The target is the bacillithiol system redox-active protein YtxJ from Bacillaceae.

Target sequence: MELLTTKEAFEQAVKNNASLVLLKHSLTCPISSKAKRQFVKFHENHEVPSYIIHIQENRDLSDYVAEYFGIKHESPQVFLIKNGEVIFDASHWNVTAKKLEKVVQ

Starting nanobody sequence: QWQLVESGGGLVQAGGSLRLSCTASGFTSDNYAMGWYRQTAGNEREWVAFIAVDGYTEYADSVKGRFTISRDNAKNTVYLQMNSLKPEDTAVYYCATDDLNSDDEPSWGQGTPVTVSS

Modelled complex:
Amino acid sequence: MELLTTKEAFEQAVKNNASLVLLKHSLTCPISSKAKRQFVKFHENHEVPSYIIHIQENRDLSDYVAEYFGIKHESPQVFLIKNGEVIFDASHWNVTAKKLEKVVQ
Amino acid sequence: QWQLVESGGGLVQAGGSLRLSCTASGFTSDNYAMGWYRQTAGNEREWVAFIAVDGYTEYADSVKGRFTISRDNAKNTVYLQMNSLKPEDTAVYYCATDDLNSDDEPSWGQGTPVTVSS
Repeated sequence: MELLTTKEAFEQAVKNNASLVLLKHSLTCPISSKAKRQFVKFHENHEVPSYIIHIQENRDLSDYVAEYFGIKHESPQVFLIKNGEVIFDASHWNVTAKKLEKVVQ
Repeated sequence: QWQLVESGGGLVQAGGSLRLSCTASGFTSDNYAMGWYRQTAGNEREWVAFIAVDGYTEYADSVKGRFTISRDNAKNTVYLQMNSLKPEDTAVYYCATDDLNSDDEPSWGQGTPVTVSS
């Protein structure tokens, strides 16, 4: 599980992985702390490349991700990306291991 | 499990105000968030706002400056003051709560309908 801090690292993660999960995590939001626990739980039970953006430290990257996929920024927010395309996204209380498991192969 | 009772919905003309209430019971957590989602027919629930026990709040962009969320911890009650209402705010408003100390999923209320007429 890796932190993304640059546009280049993000683009390489999308390009180099057929499937990946990405979490936009807010370091100050109490709901995002629980969302991160759910994301980690999913990662521990699945061999899917997993990435995190810390929003407060990487606002430019967080905004770039919203522009890149054409999906409104939310915090916390999770993406399941397959072949460069977002096939599932969720935010706030919908960031759960259970929901990710339903959409992952 | 948390039980949630919403009230305060109804019919209002555009530009008007409503105040929604949600009272939670049956919980033992000291670290939780309460908030509101809304839903129009044929669409998924849209997040509106939340407040955590430490006072942290966030709002959806569509309601910033018009809606204010607040809480009364002594009564386990959350309020949503909705001002400058628009027809686009017409929805069923659901209260929700989430125990931030557990892996449990959020609990949801039954919903209270709000209609904003032009």

All structures and binding outcomes here are computed predictions, with no affinity measurements behind them.

Q: What happens with tyrosine in place of Asp98 and phenylalanine in place of Leu100, both in the nanobody's CDR3 loop?

A: Predicted affinity falls sharply from the starting design. Asp98 normally forms a salt bridge with target Lys34 and a hydrogen bond with target Trp93, while Leu100 rests against target Pro30, Ile31 and Lys34. The variant trades a complementary charge for aromatic bulk and cannot be placed reliably on the target.

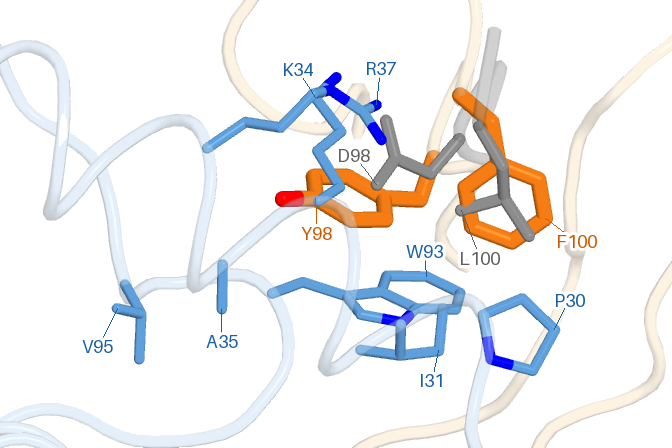
Tyrosine in place of Asp98 and phenylalanine in place of Leu100, with old side chains gray, new ones orange, and target residues including Ile31, Lys34 and Trp93 blue. The close-ups each come from a single predicted structure, whose polar contacts are dashed; only those that persist from model to model count as bonds in the text.

Q: What about glutamate in place of Asp98, with tyrosine in place of Ser102?

A: This variant scores far below the starting design, and its binding mode is uncertain. Ser102, also in CDR3, makes backbone hydrogen bonds with target Lys34 and Arg37. Glutamate preserves the charge at 98, so its extra length or the tyrosine's bulk may be responsible.

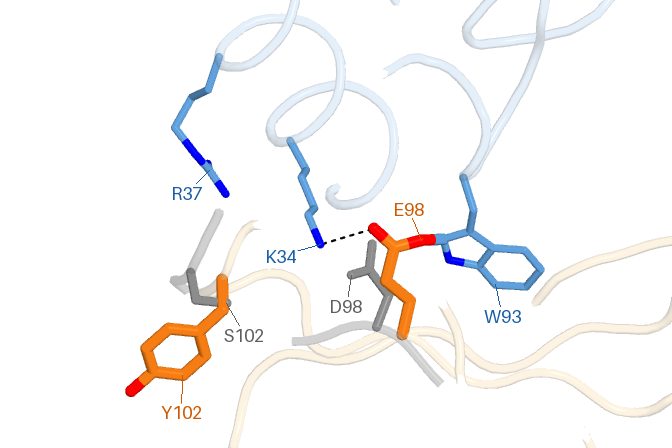
Glutamate in place of Asp98 and tyrosine in place of Ser102, near target Lys34, Arg37 and Trp93.

Q: How does aspartate in place of Glu58 fare alongside valine in place of Ala96?

A: Predicted affinity rises, and both mutations are carried forward in the best design so far. In CDR2, Glu58 only grazes target Ser75 and His92, and aspartate makes no lasting contact. In CDR3, valine keeps alanine's contact with target Trp93, which binder Ala33 now also touches. Fuller hydrophobic packing around that ring is a plausible reason, though neither mutation is tested alone.

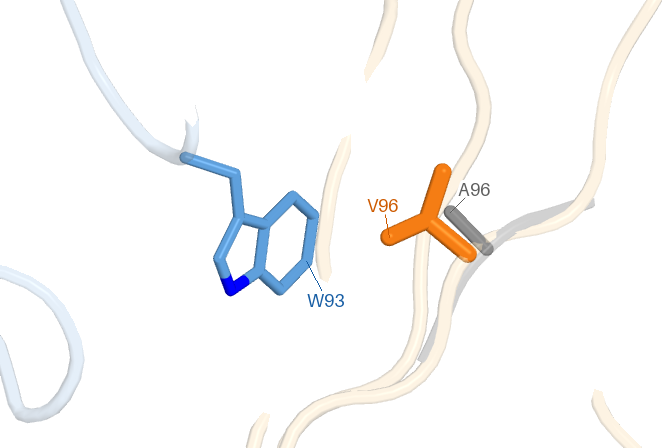
Valine in place of Ala96, beside target Trp93.

Q: What follows from tryptophan in place of Asp99 and serine in place of Asp104?

A: The predicted effect is strongly negative. Both CDR3 aspartates make backbone hydrogen bonds with target Lys34, and no dependable complex emerges without them. The mutations may reshape the loop or weaken its attraction to the positively charged lysine.

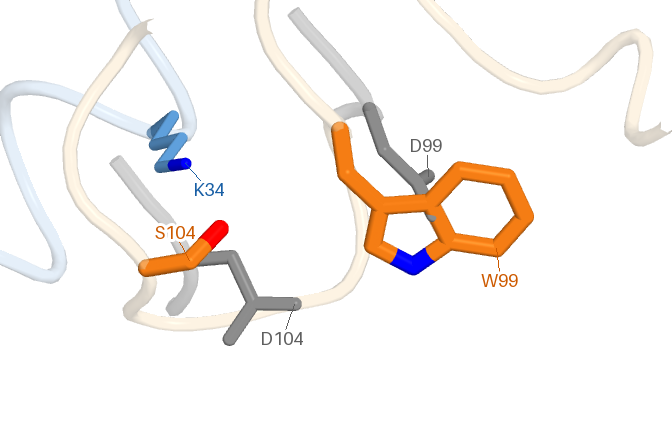
Tryptophan in place of Asp99 and serine in place of Asp104, around target Lys34.

Q: And tryptophan in place of Ala33, with tyrosine in place of Asp103?

A: The pair is predicted to diminish binding greatly, leaving no clear bound arrangement. Ala33 in CDR1 touches target Trp93, where another large ring may not fit. In CDR3, neutral tyrosine cannot reproduce Asp103's salt bridge with target Arg37.

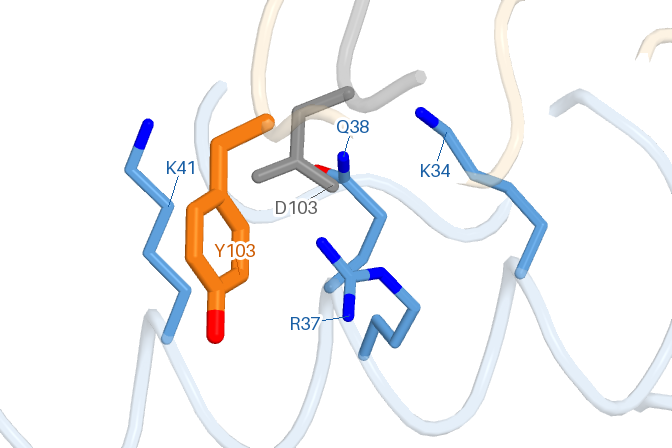
Tyrosine in place of Asp103, near target Lys34, Arg37, Gln38 and Lys41.

Q: What does valine in place of Ala33 do, together with leucine in place of Glu105?

A: Predicted affinity falls steeply, and the new contacts cannot be assigned. Glu105 in CDR3 only brushes target Thr96 and Lys98, though its charge could matter at a distance. Alternatively, branched valine may crowd target Trp93.

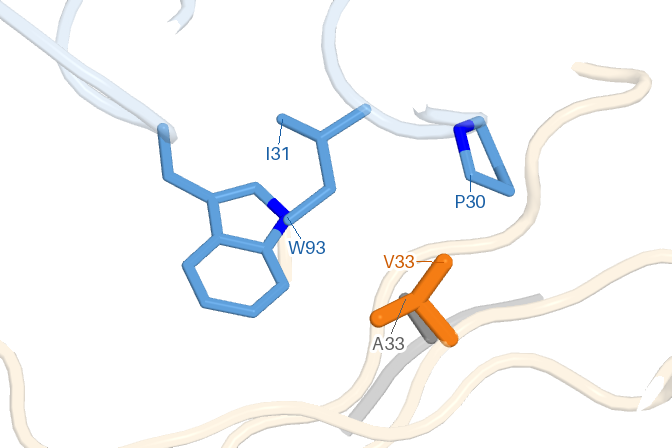
Valine in place of Ala33, with target Pro30, Ile31 and Trp93.

Q: How about leucine in place of Ala33 and glutamate in place of Val96?

A: The variant scores far below the best design so far and finds no convincing position. Both original residues contact target Trp93. Leucine may be too large there, and burying glutamate's charge beside the ring is probably costly.

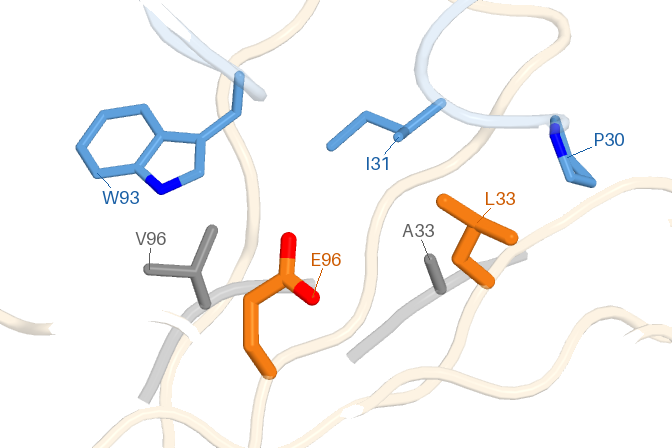
Leucine in place of Ala33 and glutamate in place of Val96, near target Pro30, Ile31 and Trp93.

Q: What is the effect of phenylalanine in place of Asp98 alone?

A: The nanobody is predicted to bind more weakly. Phenylalanine lies against target Ile31 and Trp93 but gives up the salt bridge to Lys34 and the hydrogen bond to Trp93. Other contacts shift too: binder Trp108 reaches target Trp93 while binder Ala33 leaves it, and hydrogen bonds form with target His92 and Gln38. These gains apparently do not repay the losses.

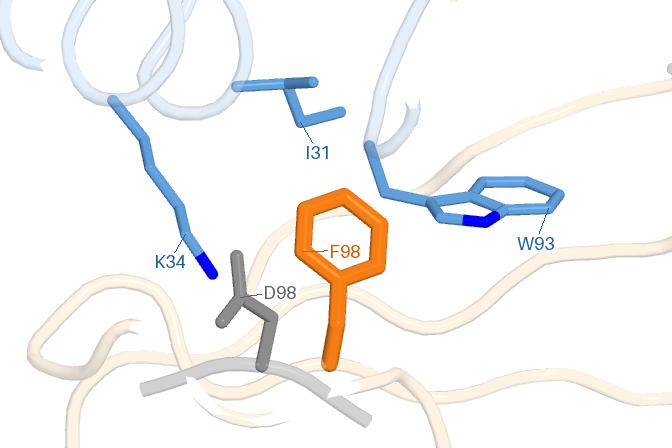
Phenylalanine in place of Asp98, among target Ile31, Lys34 and Trp93.

Q: What comes of valine in place of Leu100 and histidine in place of Asn101?

A: Predicted affinity falls a long way, with no trustworthy model of the complex. Shorter valine may not span target Pro30, Ile31 and Lys34 as leucine does. Asn101 hardly meets target Arg37, but histidine could still disturb the loop.

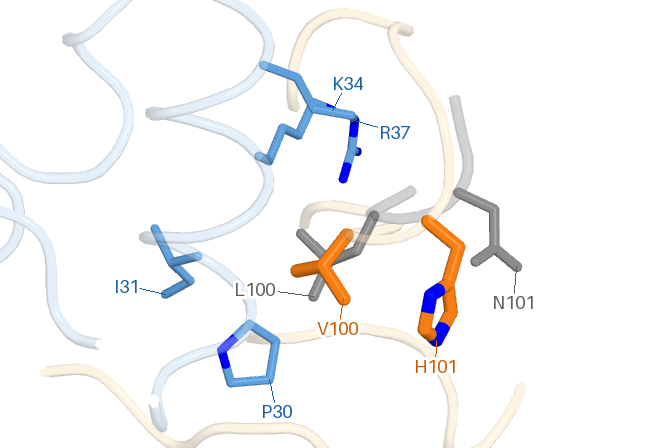
Valine in place of Leu100 and histidine in place of Asn101, by target Pro30, Ile31, Lys34 and Arg37.

Q: And tyrosine in place of Leu100, with methionine in place of Asp103?

A: The predicted effect is severely negative, and the binder's placement becomes unclear. Methionine has no charge to pair with target Arg37, and tyrosine may fit the target helix less well than leucine.

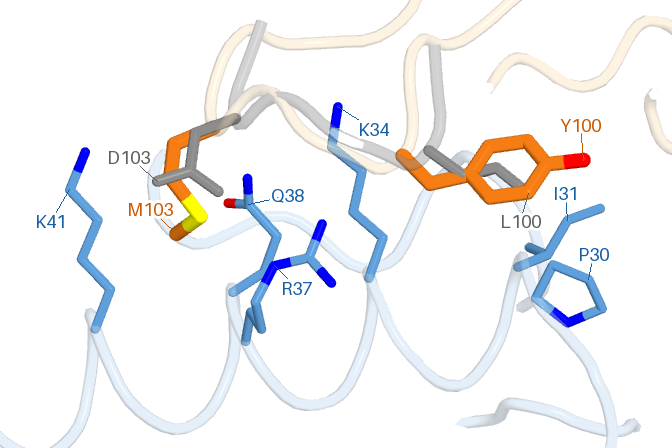
Tyrosine in place of Leu100 and methionine in place of Asp103, along target Pro30, Ile31, Lys34 and Arg37.

Q: How does proline in place of Ser102 fare?

A: It is predicted to diminish binding drastically, and no reliable bound structure results. Proline lacks a backbone amide hydrogen and restricts the chain's shape, so it probably disrupts the geometry behind Ser102's hydrogen bonds with target Lys34 and Arg37.

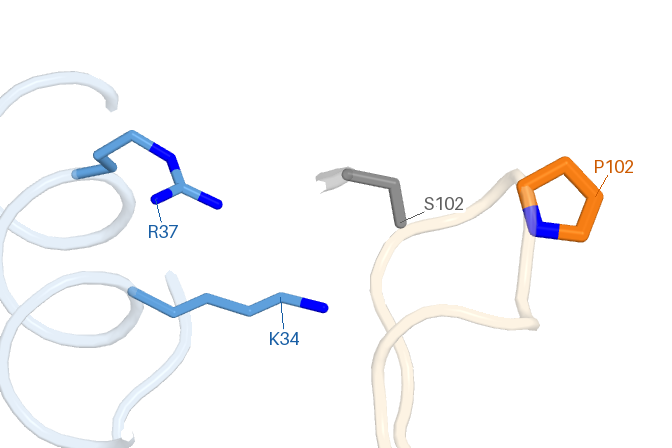
Proline in place of Ser102, overlaid on the earlier design's pose near target Lys34 and Arg37.

Q: What happens with leucine in place of Phe50, in CDR2?

A: This mutation is predicted to boost binding, and it joins Asp58 and Val96 in the best design so far. Leucine keeps phenylalanine's contacts with target Ile31 and Trp93 but loses the one with Cys29. A smaller, more flexible side chain may settle more comfortably here, though the contacts alone do not explain the gain.

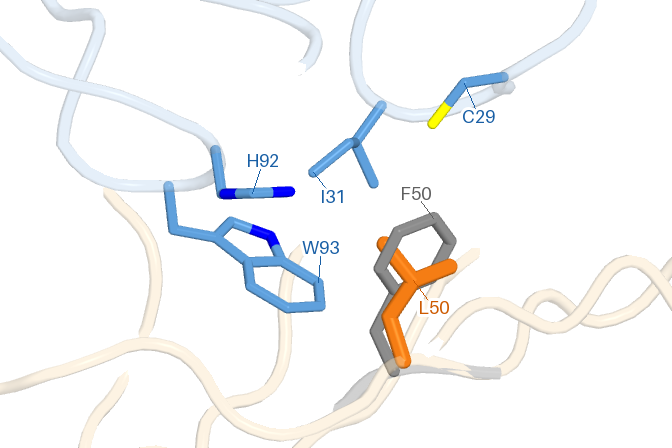
Leucine in place of Phe50, with target Cys29, Ile31, His92 and Trp93.

Q: With Leu50 present, what does phenylalanine in place of Asp98 do?

A: Predicted affinity falls sharply, this time without a credible bound position. Losses in both backgrounds suggest that aspartate's polar bonds to target Lys34 and Trp93 are worth more than added hydrophobic surface.

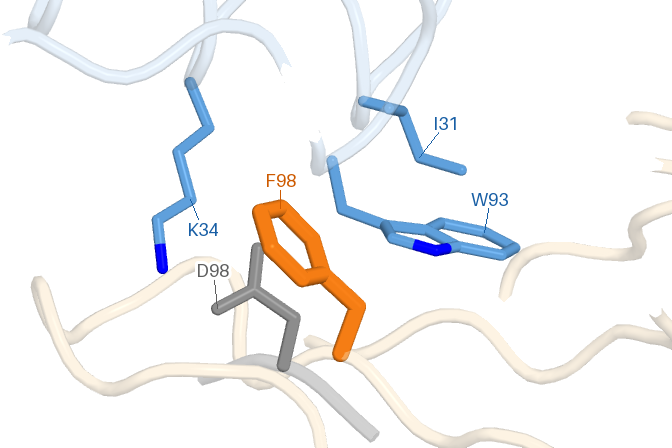
Phenylalanine in place of Asp98, near target Ile31, Lys34 and Trp93.

Q: What about phenylalanine in place of Tyr56 and tryptophan in place of Asp99?

A: The variant is predicted to bind far more weakly, and its contacts are unresolved. Tyr56 in CDR2 covers target Thr28, Cys29 and Pro30. Phenylalanine retains that ring, so suspicion leans toward tryptophan disturbing the loop at target Lys34, though the missing hydroxyl could also matter.

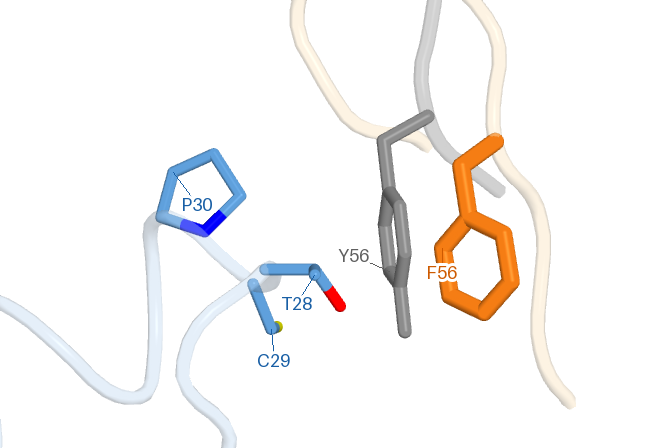
Phenylalanine in place of Tyr56, beside target Thr28, Cys29 and Pro30.

Q: And threonine in place of Tyr56?

A: The predicted effect is negative. Threonine still meets target Pro30 but no longer reaches Thr28 or Cys29, suggesting that this patch rewards a broad ring.

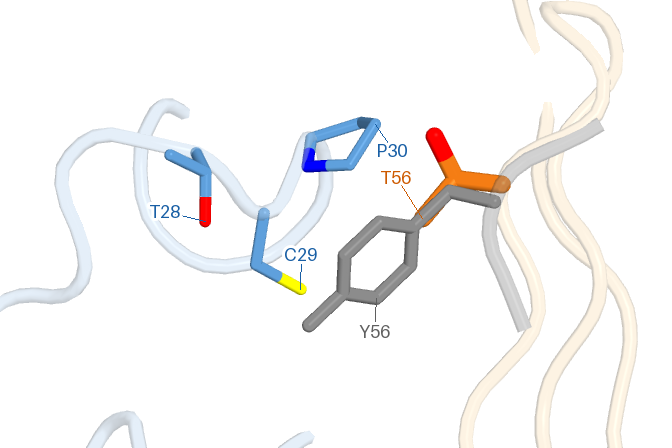
Threonine in place of Tyr56, with target Thr28, Cys29 and Pro30.

Q: What does phenylalanine in place of Leu100 do by itself?

A: It scores far below the best design so far. Like leucine, phenylalanine contacts target Pro30, Ile31 and Lys34 and makes a backbone hydrogen bond with Arg37. The contacts therefore do not explain the loss; a rigid, flat ring may simply fit less well.

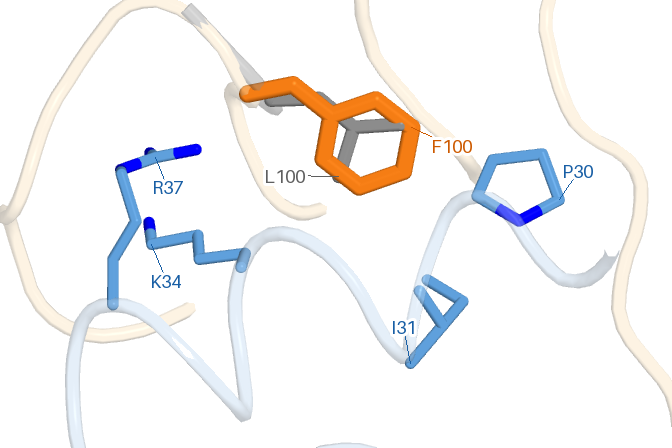
Phenylalanine in place of Leu100, near target Pro30, Ile31, Lys34 and Arg37.

Q: How about tyrosine in place of Val96 and tryptophan in place of Asp104?

A: Predicted affinity falls heavily, and no well-defined complex emerges. Tyrosine may overfill valine's space beside target Trp93, while tryptophan removes a negative charge near target Lys34 and may upset the backbone hydrogen bond there.

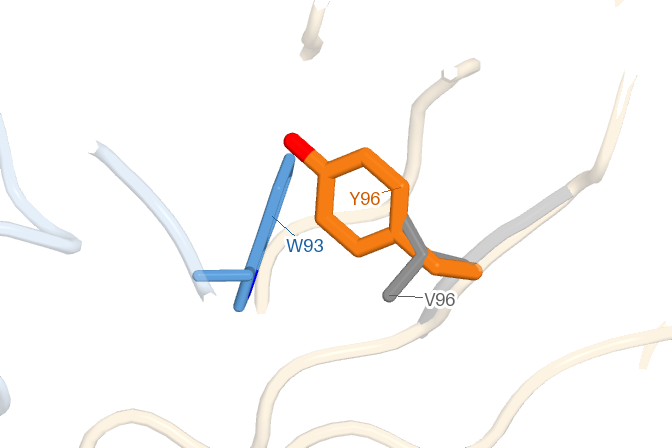
Tyrosine in place of Val96, overlaid on the earlier design's pose beside target Trp93.

Q: What results from serine in place of Tyr56 and glutamate in place of Asp104?

A: The pair is predicted to diminish binding. Glutamate keeps both the charge and the backbone hydrogen bond with target Lys34, whereas serine only skims target Pro30. Losing the tyrosine's packing is thus the likelier cause.

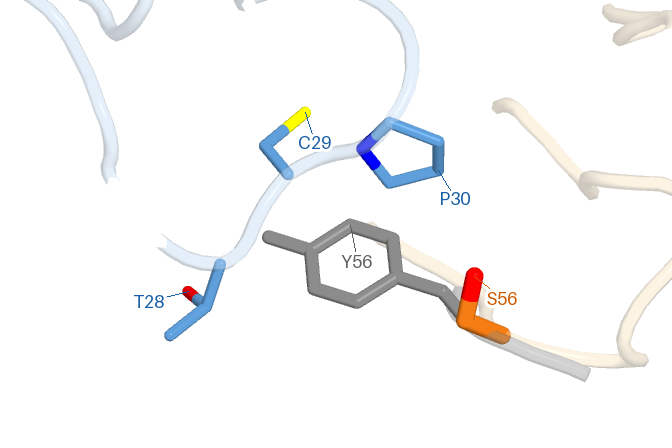
Serine in place of Tyr56, near target Thr28, Cys29 and Pro30.

The best design overall has leucine in place of Phe50, aspartate in place of Glu58 and valine in place of Ala96. Its predicted affinity is far above that of the starting design, and its interface is modelled with moderate confidence.

Final sequence: QWQLVESGGGLVQAGGSLRLSCTASGFTSDNYAMGWYRQTAGNEREWVALIAVDGYTDYADSVKGRFTISRDNAKNTVYLQMNSLKPEDTAVYYCVTDDLNSDDEPSWGQGTPVTVSS

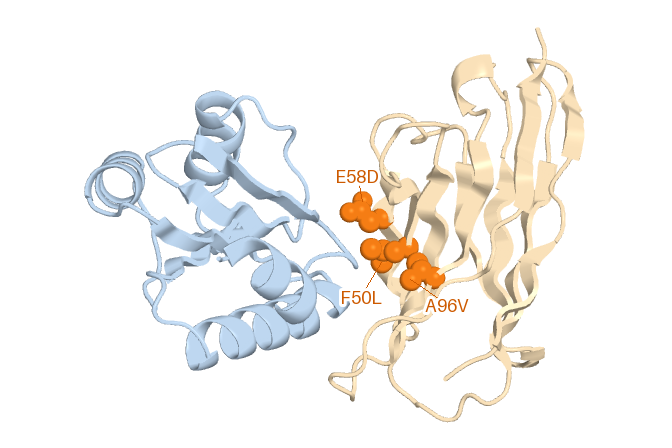
The final complex, with the target pale blue, the binder pale orange, and the mutated side chains Leu50, Asp58 and Val96 as orange spheres.

Against this target, the predictions favor close hydrophobic packing around its Trp93, supplied by binder Ala33, Tyr37, Trp47, Leu50, Val96 and Pro106. Moderate size appears to suit positions 50 and 96. Every variant enlarging Ala33 scores far lower, although each carries a second mutation. Nearby, the predictions prefer tyrosine at binder position 56, covering target Thr28 to Pro30, and leucine at 100, against the target helix.

For target Lys34 and Arg37, they favor an acidic CDR3, with salt bridges from Asp98 and Asp103 and backbone hydrogen bonds involving Asp99, Leu100, Ser102 and Asp104. They argue against aromatic rings at 98 or 100, proline at 102, small side chains at 56, and combinations that strip negative charge from CDR3.